# Exploring a minibinder for a response regulator receiver protein

The target is a response regulator receiver protein from Burkholderiaceae, or possibly one domain of it.

Target sequence: MDTLAHPAPLKVFLVEESPLVRRSIVAMLGGIRGVDIVGAAAESLAAIEGIAVCGADVAFVDLRLAVGSGLDVLAAISQRALPVVTIVFTNHSGTQFRSASLAAGASYFFDKTTEYDAARATVERLARSRLAAANIH

Starting binder, 64 residues forming two helices: MSRIEKLNEDFLEFLRMFEGRFEAFLENRRGGGSEEELREIIENFRETYAAYKSEMRRILREEQ

The predicted pose of the binder on its target:
């Protein structure tokens, strides 16, 4: 039974160029209690504006985008001091990309093919922490 | 790159994700919740493949 959510759900924005991959990520995250997918974008500029406008709590960011890069999204979130937890989720996961993402302000970095479960578990934990914080008063 | 080539590249990216998820499931570390997890993996594949087929049919109709 879906009842009125108190506390408010964790709002997640997806930054992913591939419609098929995006659908798969939506299915993964949509199965997590307390998560609301509030928007998606395939390009860096649209992603930056959408993250702000939707009031996202978490941005799920691929480094390879149709236009621009996920690093641009990370840098913009940091520059604008948006209160957004950034989770990089990408096939471009070599040491240099991981280091660049963390230096740009990524909160987490996961490889799409080898760290899928870790990425899902991180979102579950963030959603659970939001529920615990709300229950404290 | 053609619309078909792009769609196939996107589906290949998904297949690599599916393969990695399935391999992690098969490694059976610590004996996690196996049947429900497997159903989720297979359903995700079915839904994504259906979307792939639907988009392919749409492209083929529009390019005729």
């Amino acid at each position: 039974m879906d009842t009125l959510a108190h506390p408010a759900p964790l709002k997640v924005f997806l930054v992913e160029e591939s419609p098929l991959v995006r659908r798969s990520i939506v299915a993964m995250l949509g199965g997590i209690r307390g998560v609301d997918i509030v928007g998606a974008a395939a390009e860096s500029l649209a992603a930056i504006e959408g993250i702000a406008v939707c009031g996202a709590d978490v941005a799920f960011v691929d480094l390879r985008l149709a236009v621009g890069s996920g690093l641009d999204v990370l840098a913009a979130i940091s520059q604008r001091a948006l209160p957004v937890v950034t989770i990089v989720f990408t096939n471009h996961s070599g040491t240099q990309f991981r280091s660049a993402s963390l230096a740009a302000g990524a909160s987490y970095f996961f490889d799409k093919t080898t760290e899928y479960d870790a990425a899902r578990a991180t979102v579950e934990r963030l959603a659970r922490s939001r529920l615990a914080a709300a229950n404290i008063h | 790159m053609s619309r078909i080539e792009k769609l196939n590249e996107d589906f290949l990216e998904f297949l690599r994700m599916f393969e990695g998820r399935f391999e992690a499931f098969l490694e059976n570390r610590r004996g996690g919740g196996s049947e429900e997890e497997l159903r989720e993996i297979i359903e995700n594949f079915r839904e994504t493949y259906a979307a792939y087929k639907s988009e392919m049919r749409r492209i083929l109709r529009e390019e005729q």

The target's site includes a helix bearing hydrophobic Leu20 and Val21, positive Arg23 and polar Ser24. Nearby lie loop residues Glu16, Asp62, Asn91 and Lys112, and helical Tyr116 and Arg120.

All structures and binding effects here are computed, not measured. Each variant changes binder residues in the incumbent, the best design so far, and is compared with it.

## Variant 1

Binder Leu7 rests against target Leu20. Binder Glu13, though near the target's acidic Glu16 and Asp62, forms salt bridges with its Arg64 and Lys112 and a hydrogen bond with Asn91. Is the predicted effect of Leu7Asp/Glu13Leu on affinity positive, negative, or null?

Prediction: Strongly negative. Asp7 hardly reaches target Leu20, while Leu13 touches target Val21 and Asn91 without polar bonds. Either lost hydrophobic cover or lost charge pairing could be responsible.

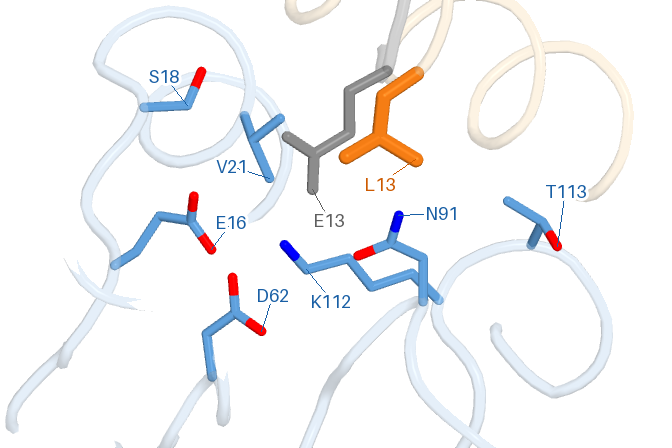
Glu13Leu near target Asn91 and Lys112, with the old side chain gray, the new one orange and target residues blue. Here and below, any dashes link polar atoms that lie close in one sampled model; the text counts only contacts that most of the models share.

## Variant 2

On the binder's first helix, Met17 nestles among target Val21, Phe89, Lys112 and Tyr116, while Ala24 grazes target Asp117. Consider Met17Asp/Ala24Tyr. Does it raise, lower, or preserve modelled binding?

Prediction: Lowers it sharply. The binder can no longer be placed reliably. Burying a carboxylate in largely hydrophobic surroundings is a likely cause, although the bulky tyrosine may contribute.

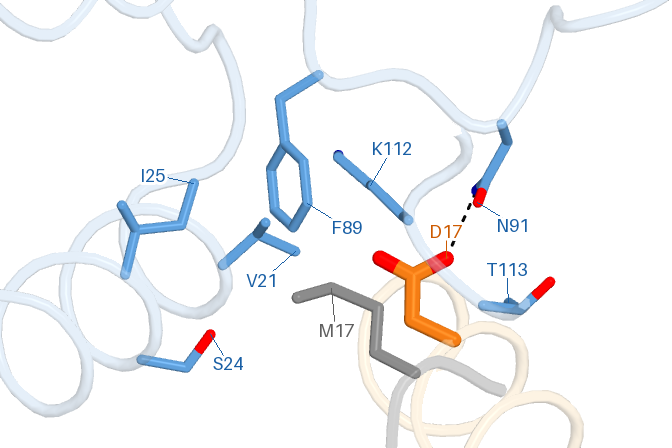
Met17Asp beside target Val21, Phe89 and Lys112.

## Variant 3

Binder Gly20 skims target Thr113, and binder Arg21 lies against target Tyr116 and hydrogen-bonds to it. Is Gly20Gln/Arg21Lys expected to increase affinity?

Prediction: No; a large decrease is expected. Gln20 bonds to the backbone of target Thr113, but Lys21 lacks the hydrogen bond to Tyr116, and some packing on target Leu20 and Val21 disappears. The new bond apparently cannot repay these losses.

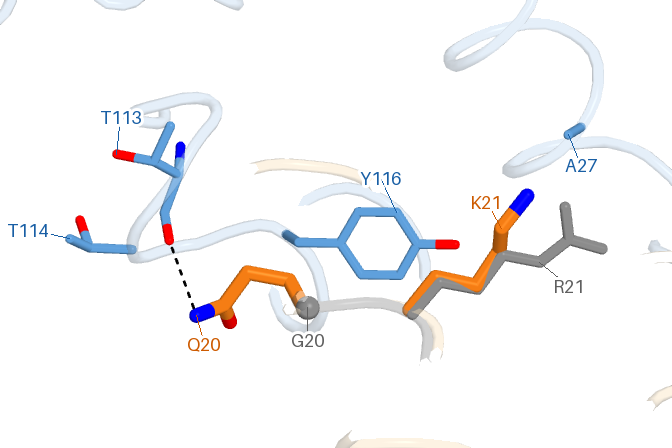
Gly20Gln/Arg21Lys near target Thr113 and Tyr116, with the old binder overlaid on the new pose.

## Variant 4

Binder Phe14 covers target Ser24, and binder Met17 reaches target Phe89. In the model, does Phe14Tyr/Met17Ile tighten or loosen the complex?

Prediction: It loosens the complex. Tyr14 still covers Ser24, and Ile17 retains target Val21, Lys112 and Tyr116 but misses Phe89. Binder Leu7 also leaves target Leu20. Thinner packing may explain the result, but neither change is isolated.

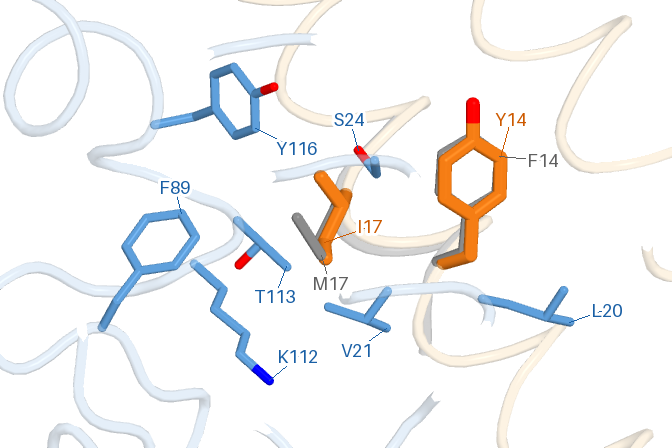
Phe14Tyr/Met17Ile with target Val21, Ser24 and Phe89.

## Variant 5

Binder Leu7 and Asp10 contact target Leu20, and binder Phe14 contacts target Ser24. Does Leu7Val/Asp10Tyr/Phe14Leu undermine the incumbent's predicted binding?

Prediction: Yes, it undermines it. Tyr10 spreads across target Glu17 through Leu20, but the smaller Val7 and Leu14 make only glancing contact. Shrinking those side chains probably costs more than the new ring supplies.

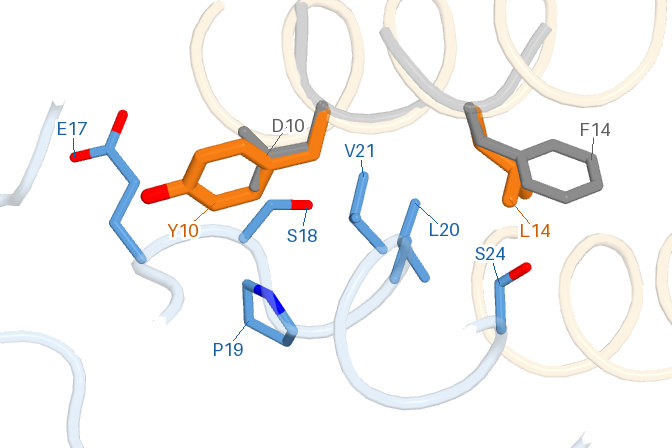
Asp10Tyr/Phe14Leu with target Glu17, Pro19, Leu20 and Ser24.

## Variant 6

Binder Leu7 meets target Leu20, binder Met17 reaches target Phe89, and binder Glu47, on the second helix, brushes target Arg23 and Ala27. Is the computed effect of Leu7His/Met17Ile/Glu47Asp on affinity positive, negative, or null?

Prediction: Positive, and this becomes the incumbent. His7 keeps the Leu20 contact, Ile17 gives up Phe89, and Asp47 only grazes Arg23. Binder Asn44 loses its hydrogen bond to target Ser24, but binder Asp10 gains bonds to the backbone of target Leu20 and Val21. A carboxylate suits the exposed amides at a helix's start, which may help, though no single change can be credited.

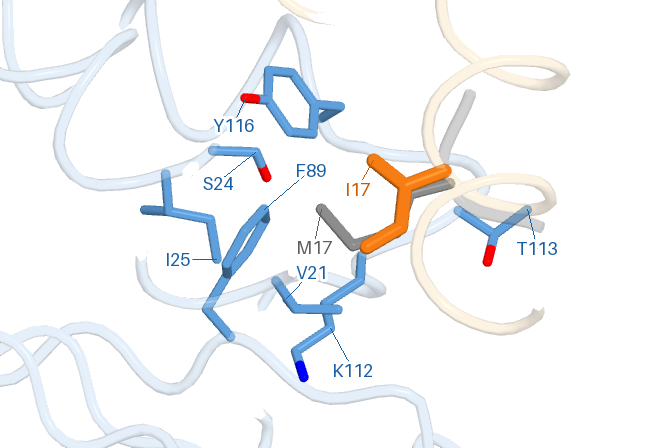
Met17Ile among target Val21, Phe89, Lys112 and Tyr116.

## Variant 7

On the binder's second helix, Arg46 has no lasting target contact, and Thr48 sits against target Leu20. Consider Arg46Asp/Thr48Val. Does it raise, lower, or preserve predicted binding?

Prediction: Raises it, so both changes carry forward. Val48 contacts target Leu20 and Ser24. Binder Asp47 now forms a salt bridge with target Arg23, and binder Asn44 regains its bond to Ser24, although binder Asp10 loses its backbone bonds. Replacing threonine's hydroxyl with a methyl plausibly suits the neighboring leucine; Asp46 could also act indirectly.

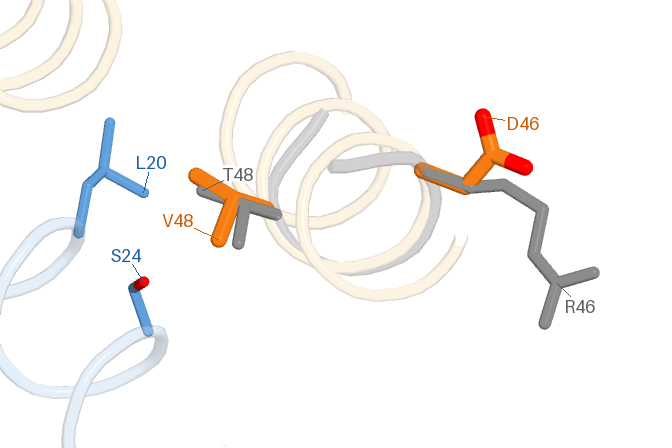
Arg46Asp/Thr48Val with target Leu20 and Ser24.

## Variant 8

Binder Asp47 pairs with target Arg23, binder Val48 covers target Leu20 and Ser24, and binder Ser54 makes no persistent contact. Is Asp47Glu/Val48Thr/Ser54Glu expected to increase affinity?

Prediction: No; a large decrease is expected. Glu47 loses the salt bridge, Thr48 retains only Leu20, and Glu54 stays unengaged. Glutamate has the same charge as aspartate, so geometry seems to matter, perhaps alongside the lost valine packing.

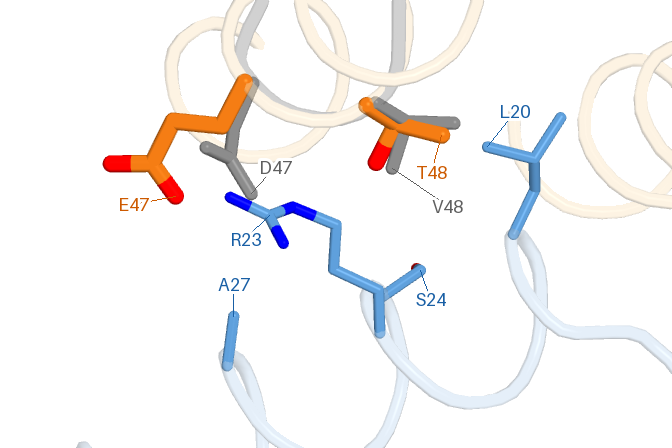
Asp47Glu/Val48Thr facing target Leu20, Arg23 and Ser24.

## Variant 9

Binder Phe14 lies on target Ser24, while binder Glu9 and Phe22 lack stable target contacts. In the model, does Glu9Ala/Phe14Tyr/Phe22Met tighten or loosen the complex?

Prediction: Neither appreciably, and the incumbent stays. Tyr14 maintains the Ser24 contact, and the other changes add none. Keeping the aromatic ring probably preserves the fit.

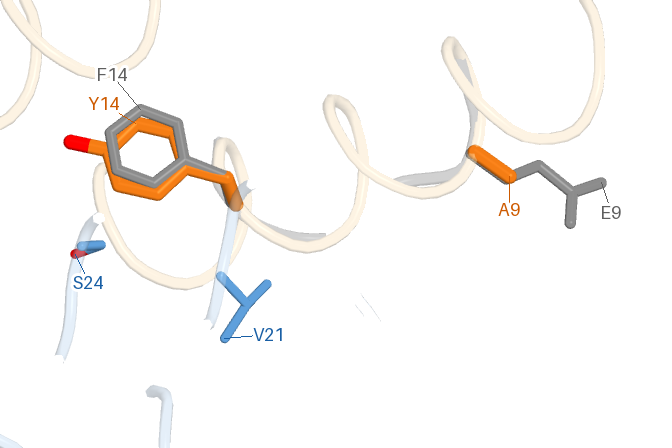
Glu9Ala/Phe14Tyr with target Val21 and Ser24.

## Variant 10

Binder Asn44 hydrogen-bonds to both the side chain and backbone of target Ser24; binder Glu43 has no regular target partner. Does Glu43Asp/Asn44Asp undermine the incumbent's modelled binding?

Prediction: Yes, severely. No dependable bound arrangement emerges. Aspartate cannot donate a hydrogen bond as asparagine does, which may contribute, but there are no trustworthy contacts to confirm this.

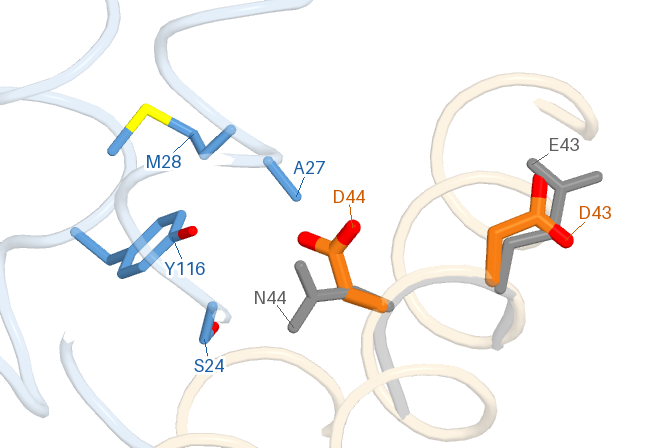
Glu43Asp/Asn44Asp overlaid on the incumbent's pose, near target Ser24, Ala27 and Met28.

## Variant 11

Binder Ile42 and Glu63 do not engage the target, whereas binder Asn44 bonds to target Ser24. Is the predicted effect of Ile42Met/Asn44Asp/Glu63Ala on affinity positive, negative, or null?

Prediction: Strongly negative. Asp44 leaves Ser24 and merely brushes target Ala27, while Met42 and Ala63 gain no contacts. Losing Ser24 is a plausible cause, though the accompanying changes may influence that loss.

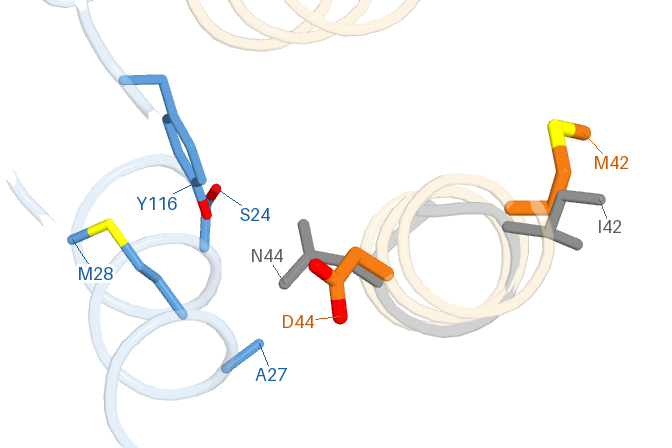
Ile42Met/Asn44Asp with target Ser24, Ala27 and Met28.

## Variant 12

Neither Arg30, in the binder's loop, nor Leu60, on its second helix, consistently touches the target. Consider Arg30Asp/Leu60Lys. Does it raise, lower, or preserve computed binding?

Prediction: Roughly preserves it, without displacing the incumbent. Both replacements remain outside the interface, which probably explains why their altered charges matter little.

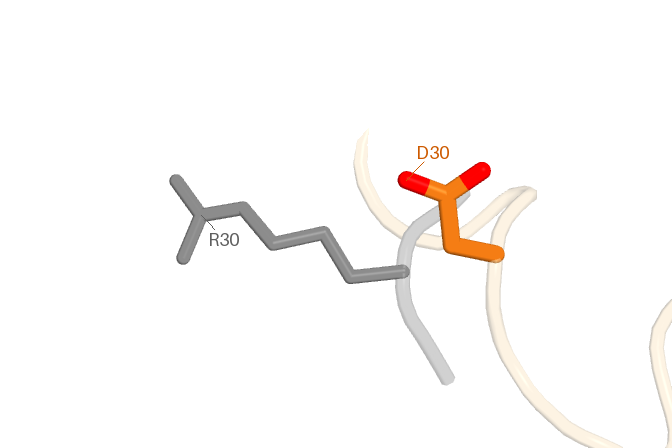
Arg30Asp, with no target residue near enough to draw.

## Variant 13

Binder Arg16 and Ala24 lightly touch target Thr113 and Asp117, respectively. Is Arg16Gln/Ala24Lys expected to increase affinity?

Prediction: No; little change is expected, and the incumbent remains. Both new residues stay peripheral, and Lys24 forms no salt bridge with Asp117. Binder Glu13 loses its hydrogen bond to target Asn91, suggesting that this bond is dispensable here.

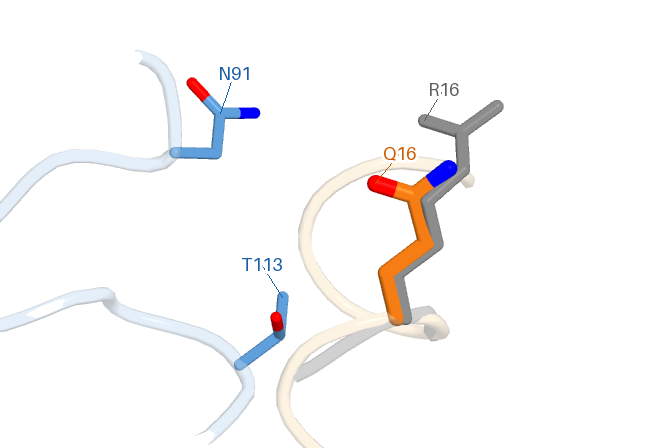
Arg16Gln beside target Asn91 and Thr113.

## Variant 14

Binder Phe14 and Asn44 both meet target Ser24, the asparagine with hydrogen bonds. In the model, does Phe14Tyr/Asn44Asp tighten or loosen the complex?

Prediction: Neither noticeably, so the incumbent stands. Tyr14 still covers Ser24, and Asp44 keeps a bond to its side chain while losing the backbone bond. Set against variants 10 and 11, this suggests that aspartate is tolerable when a Ser24 bond survives. Whether Tyr14 enables that is unresolved.

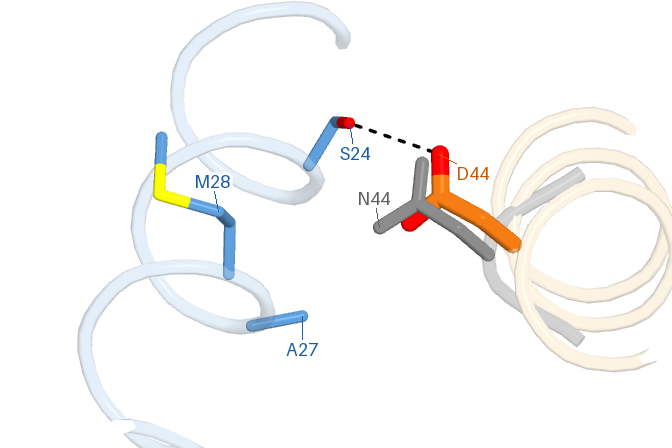
Asn44Asp near target Ser24, Ala27 and Met28.

## Variant 15

Binder Gly20 scarcely reaches target Thr113, while binder Asn44 bonds to target Ser24. Does Gly20Tyr/Asn44Arg undermine the incumbent's predicted binding?

Prediction: Yes, it weakens it. Tyr20 rests on target Thr113 and Thr114, and Arg44 lies across target Ser24 and Ala27 without hydrogen bonds. Binder Arg21 trades its bond to target Tyr116 for a salt bridge with Asp117, and binder Ile17 leaves target Val21. The added bulk may disturb the existing fit.

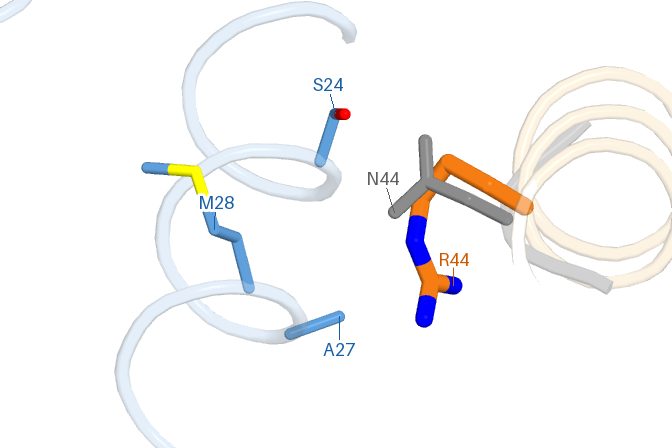
Asn44Arg beside target Ser24, Ala27 and Met28.

## Variant 16

Binder Phe14 covers target Ser24, and binder Ile59 lies outside the interface. Is the modelled effect of Phe14Tyr/Ile59Leu on affinity positive, negative, or null?

Prediction: Essentially null, and neither change is kept. Tyr14 holds the same contact and Leu59 makes none. In this incumbent, the extra hydroxyl again appears harmless but unproductive.

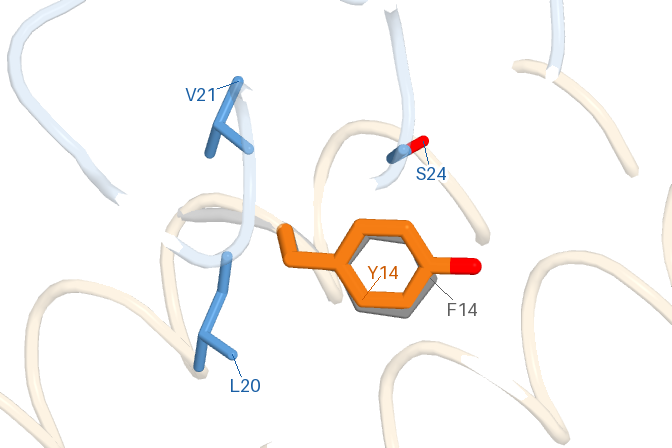
Phe14Tyr with target Leu20, Val21 and Ser24.

## Variant 17

Binder Ile17 contacts target Val21, Lys112 and Tyr116; binder Tyr49 and Arg58 have no lasting target partners. Consider Ile17Met/Tyr49Lys/Arg58Lys. Does it raise, lower, or preserve predicted binding?

Prediction: Approximately preserves it, leaving the incumbent in place. Met17 recovers target Phe89, and the new lysines remain unengaged. Reaching Phe89 therefore seems optional, with either medium-sized hydrophobic residue serving.

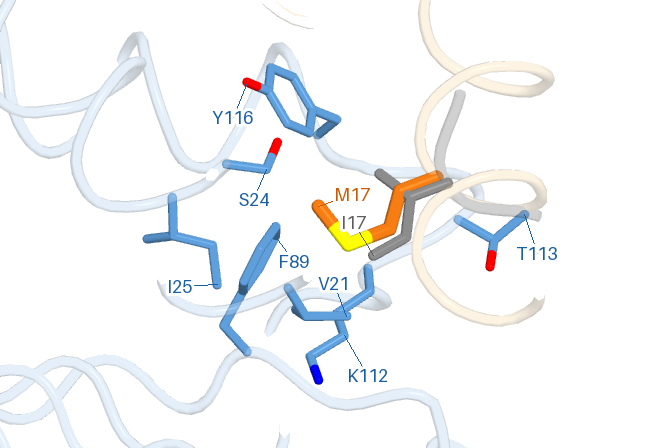
Ile17Met among target Val21, Phe89, Lys112 and Tyr116.

## Variant 18

Binder Lys6 grazes target Glu17, while binder Ile17 sits between target Val21, Lys112 and Tyr116. Is Lys6Arg/Ile17Tyr expected to increase affinity?

Prediction: No; a large decrease is expected. The binder's placement becomes uncertain. A rigid, hydroxyl-bearing ring may be too large for the space that accepts isoleucine or methionine, although Arg6 is not tested separately.

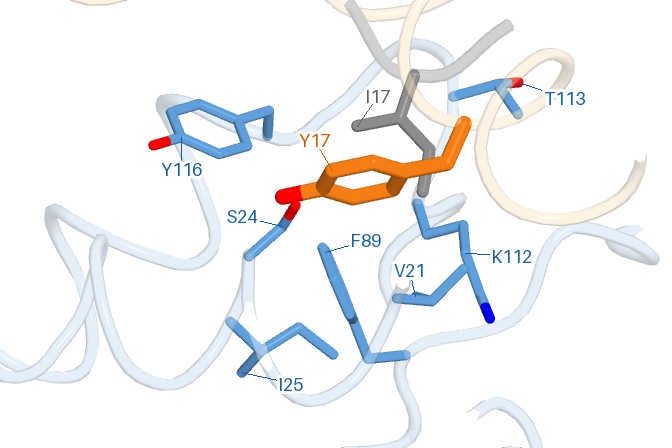
Ile17Tyr with target Val21, Phe89, Lys112 and Tyr116.

## Variant 19

Binder Arg16 skims target Thr113, and binder Leu60 makes no sustained contact. In the model, does Arg16Gln/Leu60Lys tighten or loosen the complex?

Prediction: Neither to any clear degree, so the incumbent holds. Gln16 brushes target Asn91 and Thr113, and Lys60 stays clear, suggesting that both positions are permissive. Binder Asn44 loses its bond to the backbone of target Ser24 without evident cost.

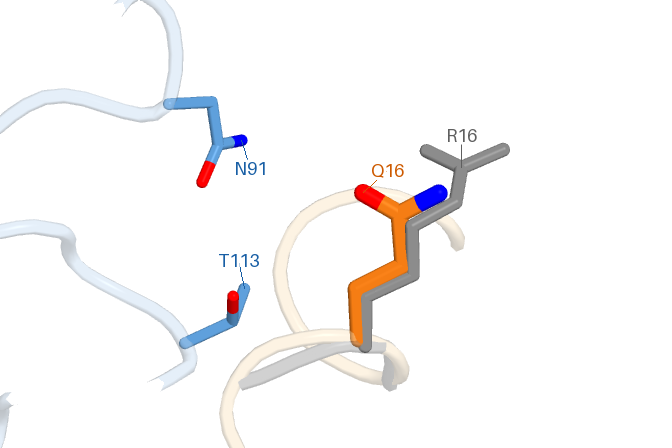
Arg16Gln near target Asn91 and Thr113.

## The final design and what the target favors

The best design is variant 7, which carries Leu7His/Met17Ile/Arg46Asp/Glu47Asp/Thr48Val. It is predicted to bind far better than the start, with a confidently modelled interface.

Final sequence: MSRIEKHNEDFLEFLRIFEGRFEAFLENRRGGGSEEELREIIENFDDVYAAYKSEMRRILREEQ

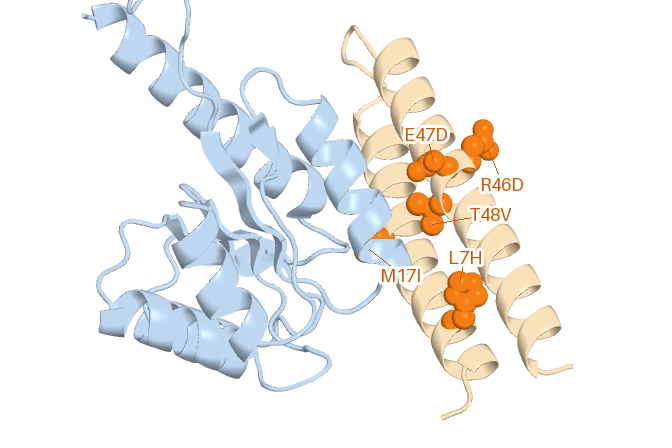
The final complex, with the target pale blue, the binder pale orange and side chains that differ from the start as orange spheres.

The predictions favor surrounding target Leu20 with rings and nonpolar groups, here binder His7, Phe11, Val48 and Tyr52. On the binder's first helix, they also favor an aromatic residue at 14 over target Ser24, and isoleucine or methionine at 17 against target Val21 and Tyr116.

Around this packing, the favored polar links run from binder Glu13 to target Lys112, binder Arg21 to target Tyr116, binder Asn44 to target Ser24, and binder Asp47 to target Arg23. Binder Glu40 also pairs with target Arg120, but is never varied.

Because the changes come in groups, advice on single positions remains inference. The predictions discourage aspartate or tyrosine at binder position 17, smaller side chains at 7 and 14, and changes that sacrifice those polar links for new contacts at the rim. Even a swap that preserves charge deserves caution when it breaks a salt bridge or hydrogen bond.